# Tuning a minibinder against a Legionella Lpg0260 family effector

The target is an Lpg0260 family Dot/Icm T4SS effector from Legionella.

Target sequence: MFGFFNDYKQYITLRNFAVVYNGLTGLAVLYSLWNNPEADPSEYVIDISIHALTAITLMCKQAPESVKAVAMALNTYRGFDALFKAITSLPSTIPGIANAVDALNHRFNFKELEKLGNEEEVEPRSAVQHTM

Starting binder sequence: DEEKERYERLIKRANRLKDKKDELFKELVKIIRELFKLFEEEDDDDGDDDDDDDDDDDDKEILKQAKRVFRKMDELHDEAIDNFLEAVDVLADD

The predicted pose of the binder on its target:
């Protein structure tokens, strides 16, 4: 029993997890938008765009620096807004935790995008170097 | 009442951090616009134009500015996380 969780750690890379998480989250937000036509669509569209852009950017090793910067900026902005919402909604436990989780997810996305950008900067040595 | 006053201070700090974040984000938007301009002009740059020197470093400078702003936002985010954790502590003491 106790080995189950340790075995699964070996198969999960943080980047692959981020790609899957953001793709699924984007789809979930899209599904919620389709089922709630009275909701403010602006927040849904922004969330869908951020998660889709993040997933695509992390999937593509050769994403342009401007695209990575946009993805990083959007995750930083929304993560901060989520933290603000978390602290202001925290007396209500469920919304407070939900917003805190959202903030942690956006910060996680930012960190993975930052790692990706740093990896590409280190690759200017020659055209013969393949893959990262 | 003590805890409520402590919580109100945490909310005020969160608002100050939010204002700082908004100012940094405006700065970041300007930098990203400059990155898009450079990206359009730089499509075919293979490095042979060493003499465009009005400031060939403009590209590097804009990227460096973006990294500085991201670092400042990351520090601000850490402060916001600490503020949130303190708020959780206040509610847990209740």
């Amino acid at each position: 029993m106790f080995g189950f969780f340790n075995d699964y750690k070996q198969y999960i890379t943080l980047r692959n997890f981020a790609v899957v998480y953001n793709g699924l989250t984007g789809l979930a937000v899209l599904y919620s938008l389709w089922n709630n036509p009275e909701a403010d669509p602006s927040e849904y569209v922004i969330d869908i765009s951020i998660h889709a852009l993040t997933a695509i950017t992390l999937m593509c090793k050769q994403a342009p620096e401007s695209v990575k910067a946009v993805a990083m900026a959007l995750n930083t902005y929304r993560g901060f807004d989520a933290l603000f919402k978390a602290i202001t909604s925290l007396p209500s436990t469920i919304p407070g935790i939900a917003n805190a989780v959202d903030a942690l997810n956006h910060r996680f996305n930012f960190k993975e995008l930052e790692k990706l950008g740093n990896e590409e900067e280190v690759e200017p040595r020659s055209a013969v170097q393949h893959t990262m | 009442d003590e805890e409520k006053e402590r919580y109100e201070r945490l909310i005020k700090r969160a608002n100050r951090l939010k204002d700082k974040k908004d100012e940094l984000f405006k700065e970041l938007v300007k930098i990203i616009r400059e990155l898009f301009k450079l990206f359009e002009e730089e499509d075919d740059d293979d490095g042979d134009d060493d003499d465009d020197d009005d400031d060939d470093d403009d590209d590097k400078e804009i990227l460096k500015q973006a990294k500085r702003v991201f670092r400042k936002m990351d520090e601000l985010h850490d402060e916001a996380i600490d503020n949130f954790l303190e708020a959780v502590d206040v509610l847990a003491d209740d």

All structures and outcomes here come from comparing computer predictions, and none was measured.

## Trial 1: phenylalanine 25 to isoleucine

The phenylalanine 25 to isoleucine variant is compared with the parent sequence, meaning the best binder so far, and its predicted binding is worse. In the binder's first helix, Phe25 rests against target Ala73 and Tyr77. With isoleucine, no reliable bound arrangement emerges. The shorter, branched side chain probably cannot cover the same surface as the ring, so Phe25 stays.

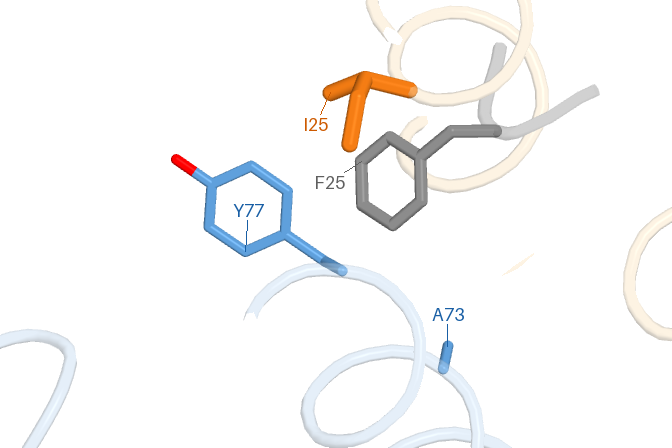
Phenylalanine 25 to isoleucine beside target Ala73 and Tyr77, with the old side chain gray, the new one orange and target residues blue. Here and below, any dashes link polar atoms that lie close in one sampled model; the text follows the consensus of the predictions, so the two can differ.

## Trial 2: valine 88 to arginine

Taken alone, valine 88 to arginine is predicted to loosen binding. Val88, in the binder's second helix, only grazes target Leu90, yet the variant cannot be placed on the target with confidence. A long, charged side chain may be a poor neighbor for that leucine.

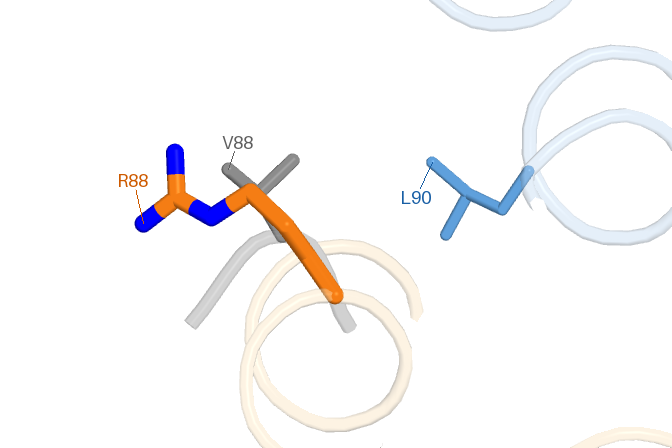
Valine 88 to arginine beside target Leu90.

## Trial 3: tyrosine 7 to leucine and aspartate 74 to asparagine

Tyrosine 7 to leucine together with aspartate 74 to asparagine looks like a large step backward in the prediction. Binder Tyr7 hydrogen-bonds to the backbone of target Ile87 and lies against Pro91. On the second helix, binder Asp74 forms salt bridges with target Arg107 and Lys111 and touches Phe110.

Leucine cannot make the side-chain hydrogen bond, and asparagine lacks the charge for salt bridges. The variant has no dependable pose, and this trial cannot divide the blame between the changes.

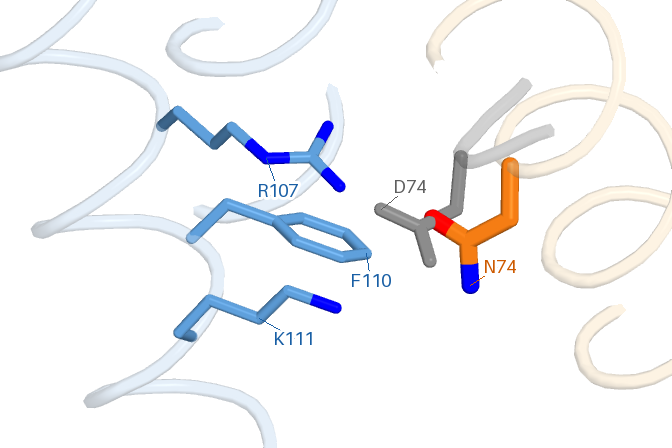
Aspartate 74 to asparagine near target Arg107, Phe110 and Lys111, with the variant laid onto the earlier design's pose.

## Trial 4: valine 88 to methionine

With valine 88 to methionine, predicted binding comes out weaker than for the parent sequence. The valine's faint contact with target Leu90 again gives way to an uncertain complex. Methionine is uncharged, so charge cannot explain both failures here. Length and flexibility, which it shares with arginine, are a likelier problem.

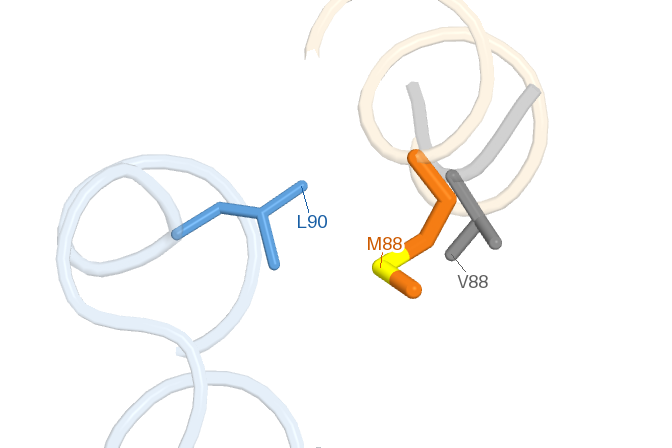
Valine 88 to methionine beside target Leu90.

## Trial 5: glutamate 23 to proline

The glutamate 23 to proline variant probably binds better, according to the prediction. Neither residue makes a steady contact with the target from this spot in the first helix. Elsewhere, binder Phe84 gains a contact with target Leu83.

Proline usually disrupts or bends a helix, so a small shift in the binder's shape is conceivable, but the contacts do not really explain the gain. Pro23 joins the parent sequence.

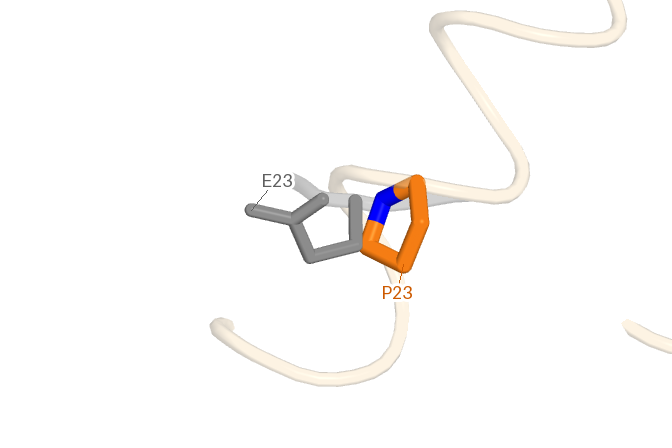
Glutamate 23 to proline, with no target residue close enough to draw.

## Trial 6: isoleucine 11 to phenylalanine

Set against the updated parent sequence, isoleucine 11 to phenylalanine is judged far worse in predicted binding. Binder Ile11 fits against target Ile87 and Thr88, whereas the variant finds no convincing placement. Both side chains are hydrophobic, which suggests that the ring is too bulky or the wrong shape.

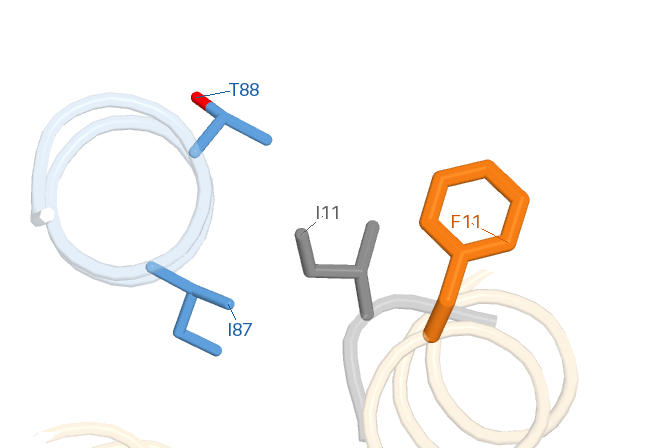
Isoleucine 11 to phenylalanine beside target Ile87 and Thr88.

## Trial 7: phenylalanine 84 to methionine

On its own, phenylalanine 84 to methionine is expected to make binding much weaker. From the second helix, binder Phe84 reaches a nonpolar patch formed by target Leu83, Ala86, Ile87, Leu90 and Ala100. With methionine, the modelled complex becomes unreliable. A slender, flexible chain presumably fills this patch less well than a broad, rigid ring.

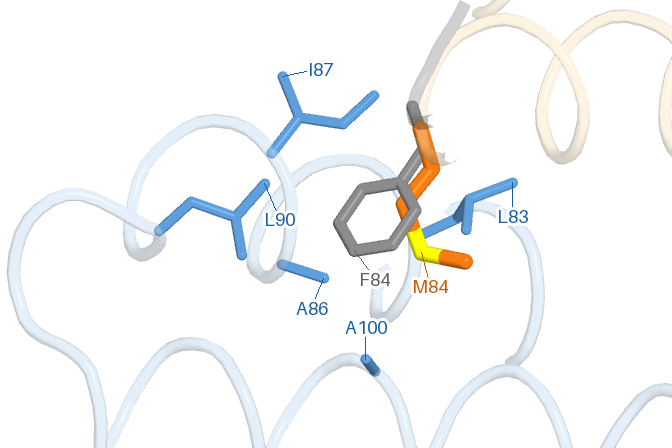
Phenylalanine 84 to methionine among target Leu83, Ala86, Ile87, Leu90 and Ala100.

## Trial 8: lysine 18 to arginine and aspartate 74 to asparagine

Lysine 18 to arginine combined with aspartate 74 to asparagine looks like an improvement in the prediction. In the parent sequence, binder Lys18 pairs with target Asp81 and leans on target Phe84. Arg18 keeps the contact with that ring, though the salt bridge is not seen here. Binder Asn74 trades the aspartate's salt bridges with target Arg107 and Lys111 for hydrogen bonds to Arg107 and Glu114, and it touches Phe110.

A neutral amide can both donate and accept hydrogen bonds, which may suit a patch of mixed charge. Neither change can be credited alone, and both are carried forward. Their success also points to the loss of Tyr7 as the likelier trouble in trial 3.

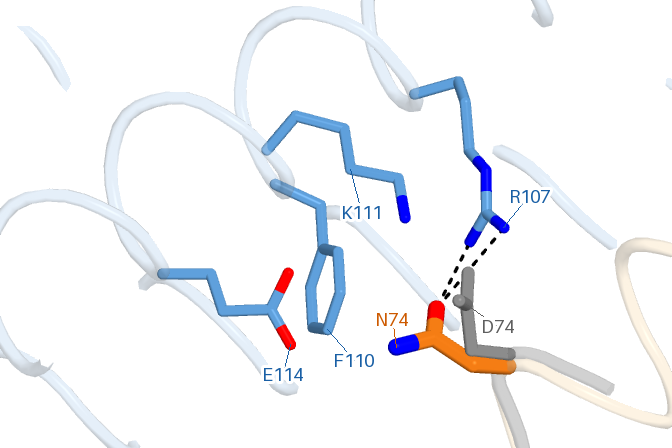
Aspartate 74 to asparagine near target Arg107, Phe110, Lys111 and Glu114.

## Trial 9: phenylalanine 70 to glutamine

With phenylalanine 70 to glutamine, computed binding falls below that of the parent sequence. Phe70, in the binder's second helix, covers target Ala69, Met72, Ala73 and Phe110. Glutamine retains only Met72 and Phe110.

The effect spreads to the first helix, where binder Phe25, Ile32 and Phe36 lose contacts with target Ala73, Ala69 and Ser66, respectively. New contacts, such as binder Leu28 with target Leu74, evidently do not compensate. The ring may help seat both helices.

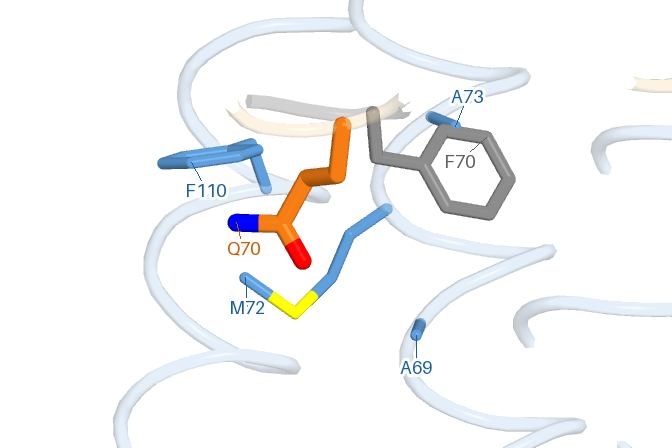
Phenylalanine 70 to glutamine near target Ala69, Met72, Ala73 and Phe110, with the old binder laid onto the new pose.

## Trial 10: asparagine 15 to proline

The asparagine 15 to proline variant is predicted to bind far worse. Binder Asn15 sits against target Phe84, and with proline there is no trustworthy pose. Proline lacks the backbone hydrogen that a helix needs for bonding. Unlike position 23, this position touches the target, so a distortion here may disturb the binding face directly.

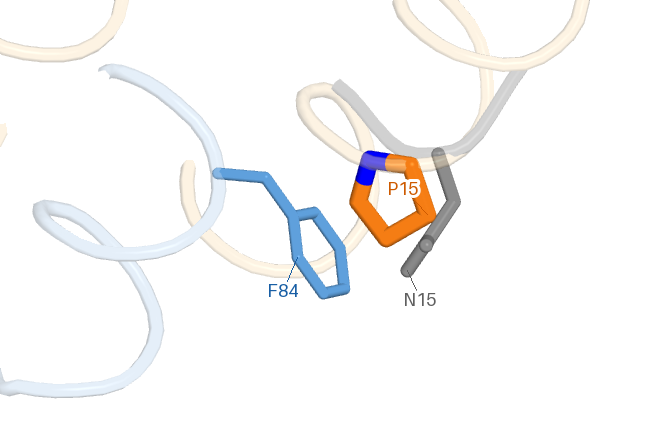
Asparagine 15 to proline beside target Phe84.

## Trial 11: phenylalanine 39 to glutamate and alanine 87 to lysine

The variant with phenylalanine 39 to glutamate and alanine 87 to lysine is judged far worse than the parent sequence in predicted binding. Binder Phe39 has no steady contact in the parent, while Glu39 hydrogen-bonds to the backbone of target Glu65 and Ser66 and to the serine's side chain. Binder Lys87 keeps the alanine's contact with target Ile87 and adds hydrogen bonds to the backbone of Ala86 and Ile87.

However, binder Tyr7 loses its hold on target Ile87 and Pro91, and binder Phe70 leaves target Ala69. Lysine may compete with Tyr7 for the same backbone, although neither change is isolated. Extra hydrogen bonds do not guarantee a better interface.

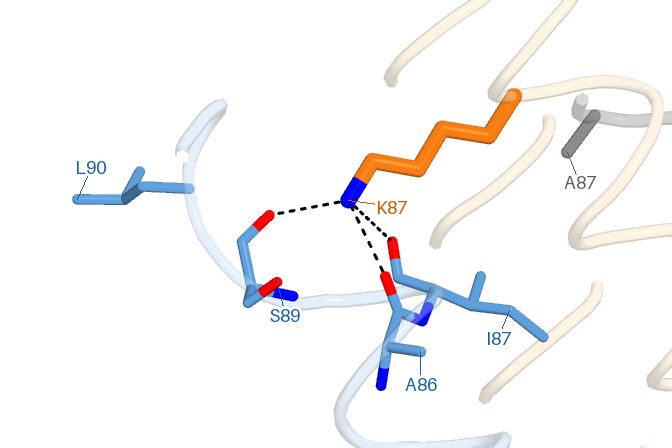
Alanine 87 to lysine near target Ala86, Ile87, Ser89 and Leu90.

## Trial 12: aspartate 56 to glutamate

Taken alone, aspartate 56 to glutamate is expected to bind about as tightly as the parent sequence. The change keeps the negative charge within an acidic stretch of the binder, and neither residue steadily touches the target. Binder Val88 settles against target Leu90 without a clear benefit, and Asp56 is retained.

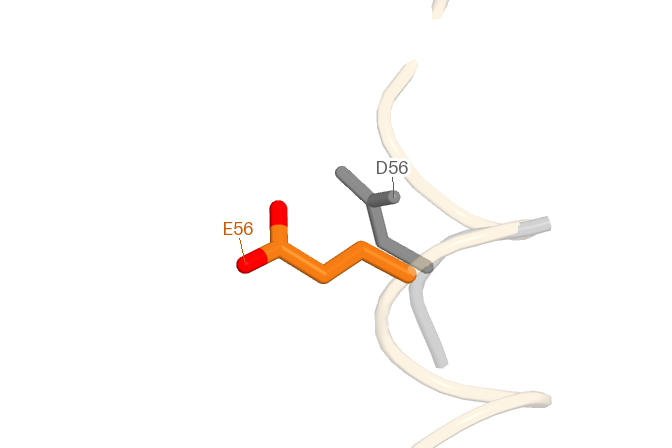
Aspartate 56 to glutamate, with no target residue close enough to draw.

## Trial 13: methionine 73 to alanine

Methionine 73 to alanine looks like a major setback in the prediction. Met73, in the binder's second helix, contacts only target Thr76, yet the alanine variant has no credible bound arrangement. That contact seems too modest to explain the loss. Methionine may also support the packing between the binder's own helices.

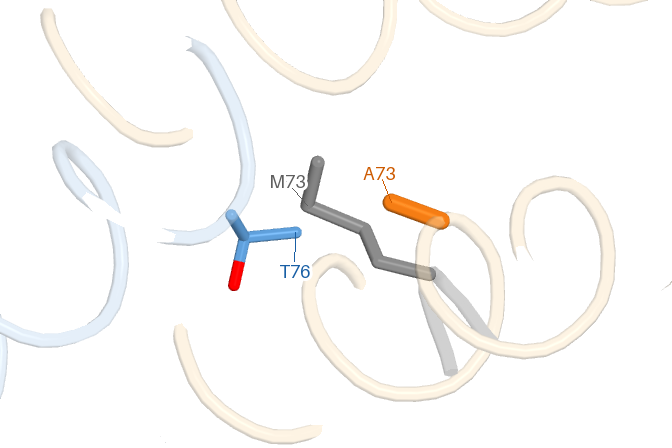
Methionine 73 to alanine beside target Thr76.

## Trial 14: phenylalanine 70 to glutamine and asparagine 83 to threonine

With phenylalanine 70 to glutamine and asparagine 83 to threonine, predicted binding comes out weaker. Binder Thr83 rests on target Ile87, which the asparagine only brushes. Binder Gln70, however, keeps just target Met72 from the ring's former partners, and binder Phe25 and Ile32 again lose target Ala73 and Ala69. The resemblance to trial 9 implicates glutamine, and threonine does not rescue it.

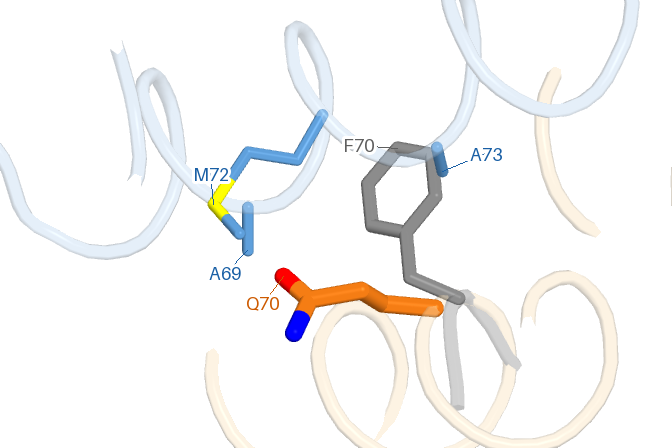
Phenylalanine 70 to glutamine near target Ala69, Met72 and Ala73, with the old binder laid onto the new pose.

## Trial 15: valine 88 to isoleucine

The valine 88 to isoleucine variant probably binds about equally well, going by the prediction. Like valine, isoleucine only skims target Leu90. Both are compact and branch close to the backbone, so this position appears to tolerate that shape better than the longer arginine or methionine. The parent sequence keeps Val88.

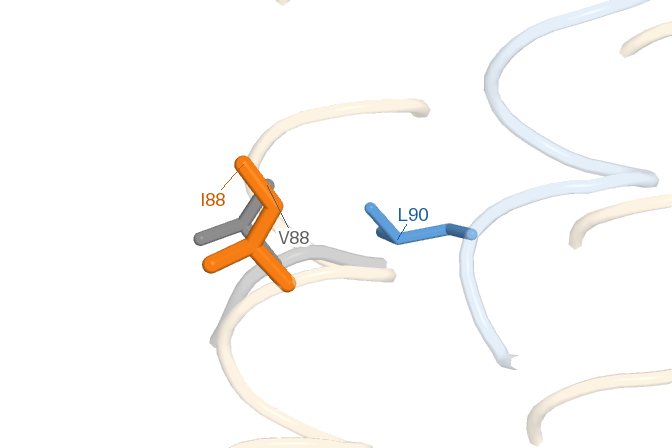
Valine 88 to isoleucine beside target Leu90.

## Trial 16: lysine 21 to leucine

Compared with the parent sequence, lysine 21 to leucine is judged worse in predicted binding. Lys21, in the binder's first helix, lies against target Tyr77 and Phe80, and leucine touches the same rings. Binder Arg18 even gains a contact with Phe80, and binder Asp22 a hydrogen bond to Tyr77. These contacts do not account for the decline, though leucine's shorter reach may give a poorer fit.

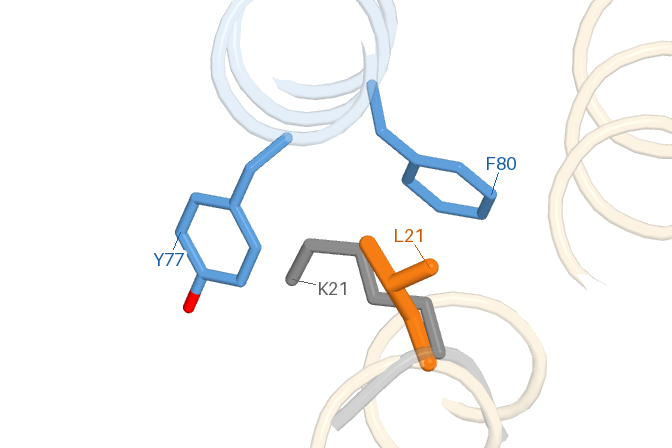
Lysine 21 to leucine beside target Tyr77 and Phe80.

## Trial 17: aspartate 78 to leucine

By itself, aspartate 78 to leucine is expected to weaken binding greatly. Asp78, in the binder's second helix, forms a salt bridge with target Arg107. Leucine cannot do so, and the variant's position on the target is left uncertain. Since position 74 is now neutral, Asp78 may be especially valuable as the arginine's remaining charged partner on the binder.

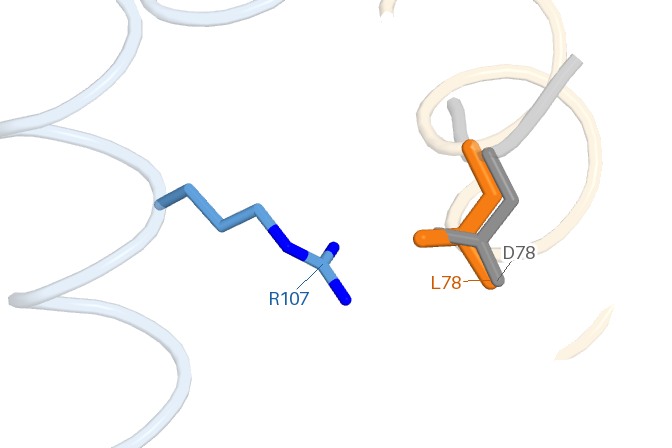
Aspartate 78 to leucine beside target Arg107.

## Trial 18: lysine 21 to phenylalanine

Lysine 21 to phenylalanine looks like a step forward in the prediction. Binder Phe21 keeps the lysine's contacts with target Tyr77 and Phe80. Binder Arg18 picks up Phe80 and Val88 picks up target Leu90, while binder Met73 and Leu76 lose target Thr76 and Phe80, respectively.

Leucine fares worse here, so hydrophobicity alone is not the explanation. A large, flat ring probably matches the target's aromatic side chains better. Phe21 is kept.

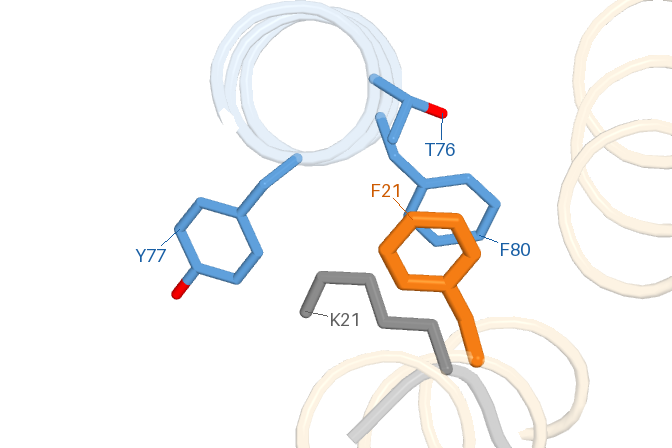
Lysine 21 to phenylalanine near target Thr76, Tyr77 and Phe80.

## The resulting design

The best design overall carries lysine 18 to arginine, lysine 21 to phenylalanine, glutamate 23 to proline and aspartate 74 to asparagine. Its predicted binding is far better than that of the starting binder, and its interface is modelled with confidence.

Final binder sequence: DEEKERYERLIKRANRLRDKFDPLFKELVKIIRELFKLFEEEDDDDGDDDDDDDDDDDDKEILKQAKRVFRKMNELHDEAIDNFLEAVDVLADD

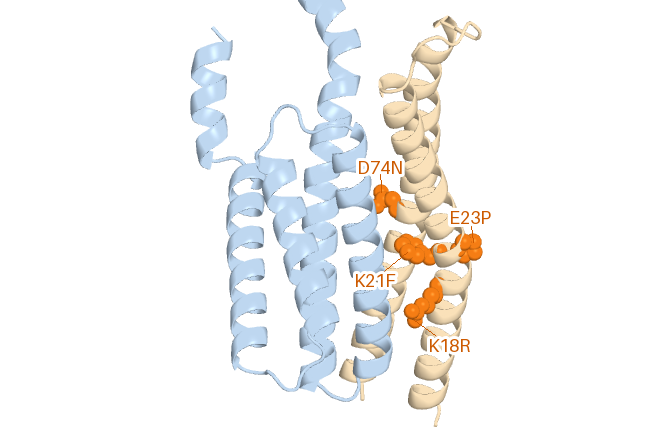
The whole final complex, with the target pale blue, the binder pale orange and side chains that differ from the start as orange spheres.

## What this target wants from a binder

The predictions favor two helices laid along the target's largely nonpolar surface from Ser66 to Pro91, with aromatic rings at key positions. Binder Phe21 and Phe25 meet the region around target Tyr77, Phe70 covers the patch around Met72, and Phe84 fills the one around Ile87. Binder Tyr7 appears to secure that end with a hydrogen bond to the target's backbone. Between the rings, fit seems to matter most: isoleucine at binder position 11, methionine at 73, and valine or isoleucine at 88.

Among polar contacts, the predictions favor binder Asp78 opposite target Arg107. They also favor Arg18 and Asn74, though only tested as a pair. In the final model, Arg18 forms a salt bridge with target Asp81 and lies against Phe80 and Phe84, while Asn74 hydrogen-bonds to Arg107.

The predictions argue against replacing the binder's key rings, putting a ring at 11, trimming 73 to alanine, or placing leucine at 21 or 78. They also disfavor long side chains at 88, proline at 15, and new polar contacts that come at the expense of Tyr7. Proline at 23 is favored, but for reasons too unclear to make it a general rule.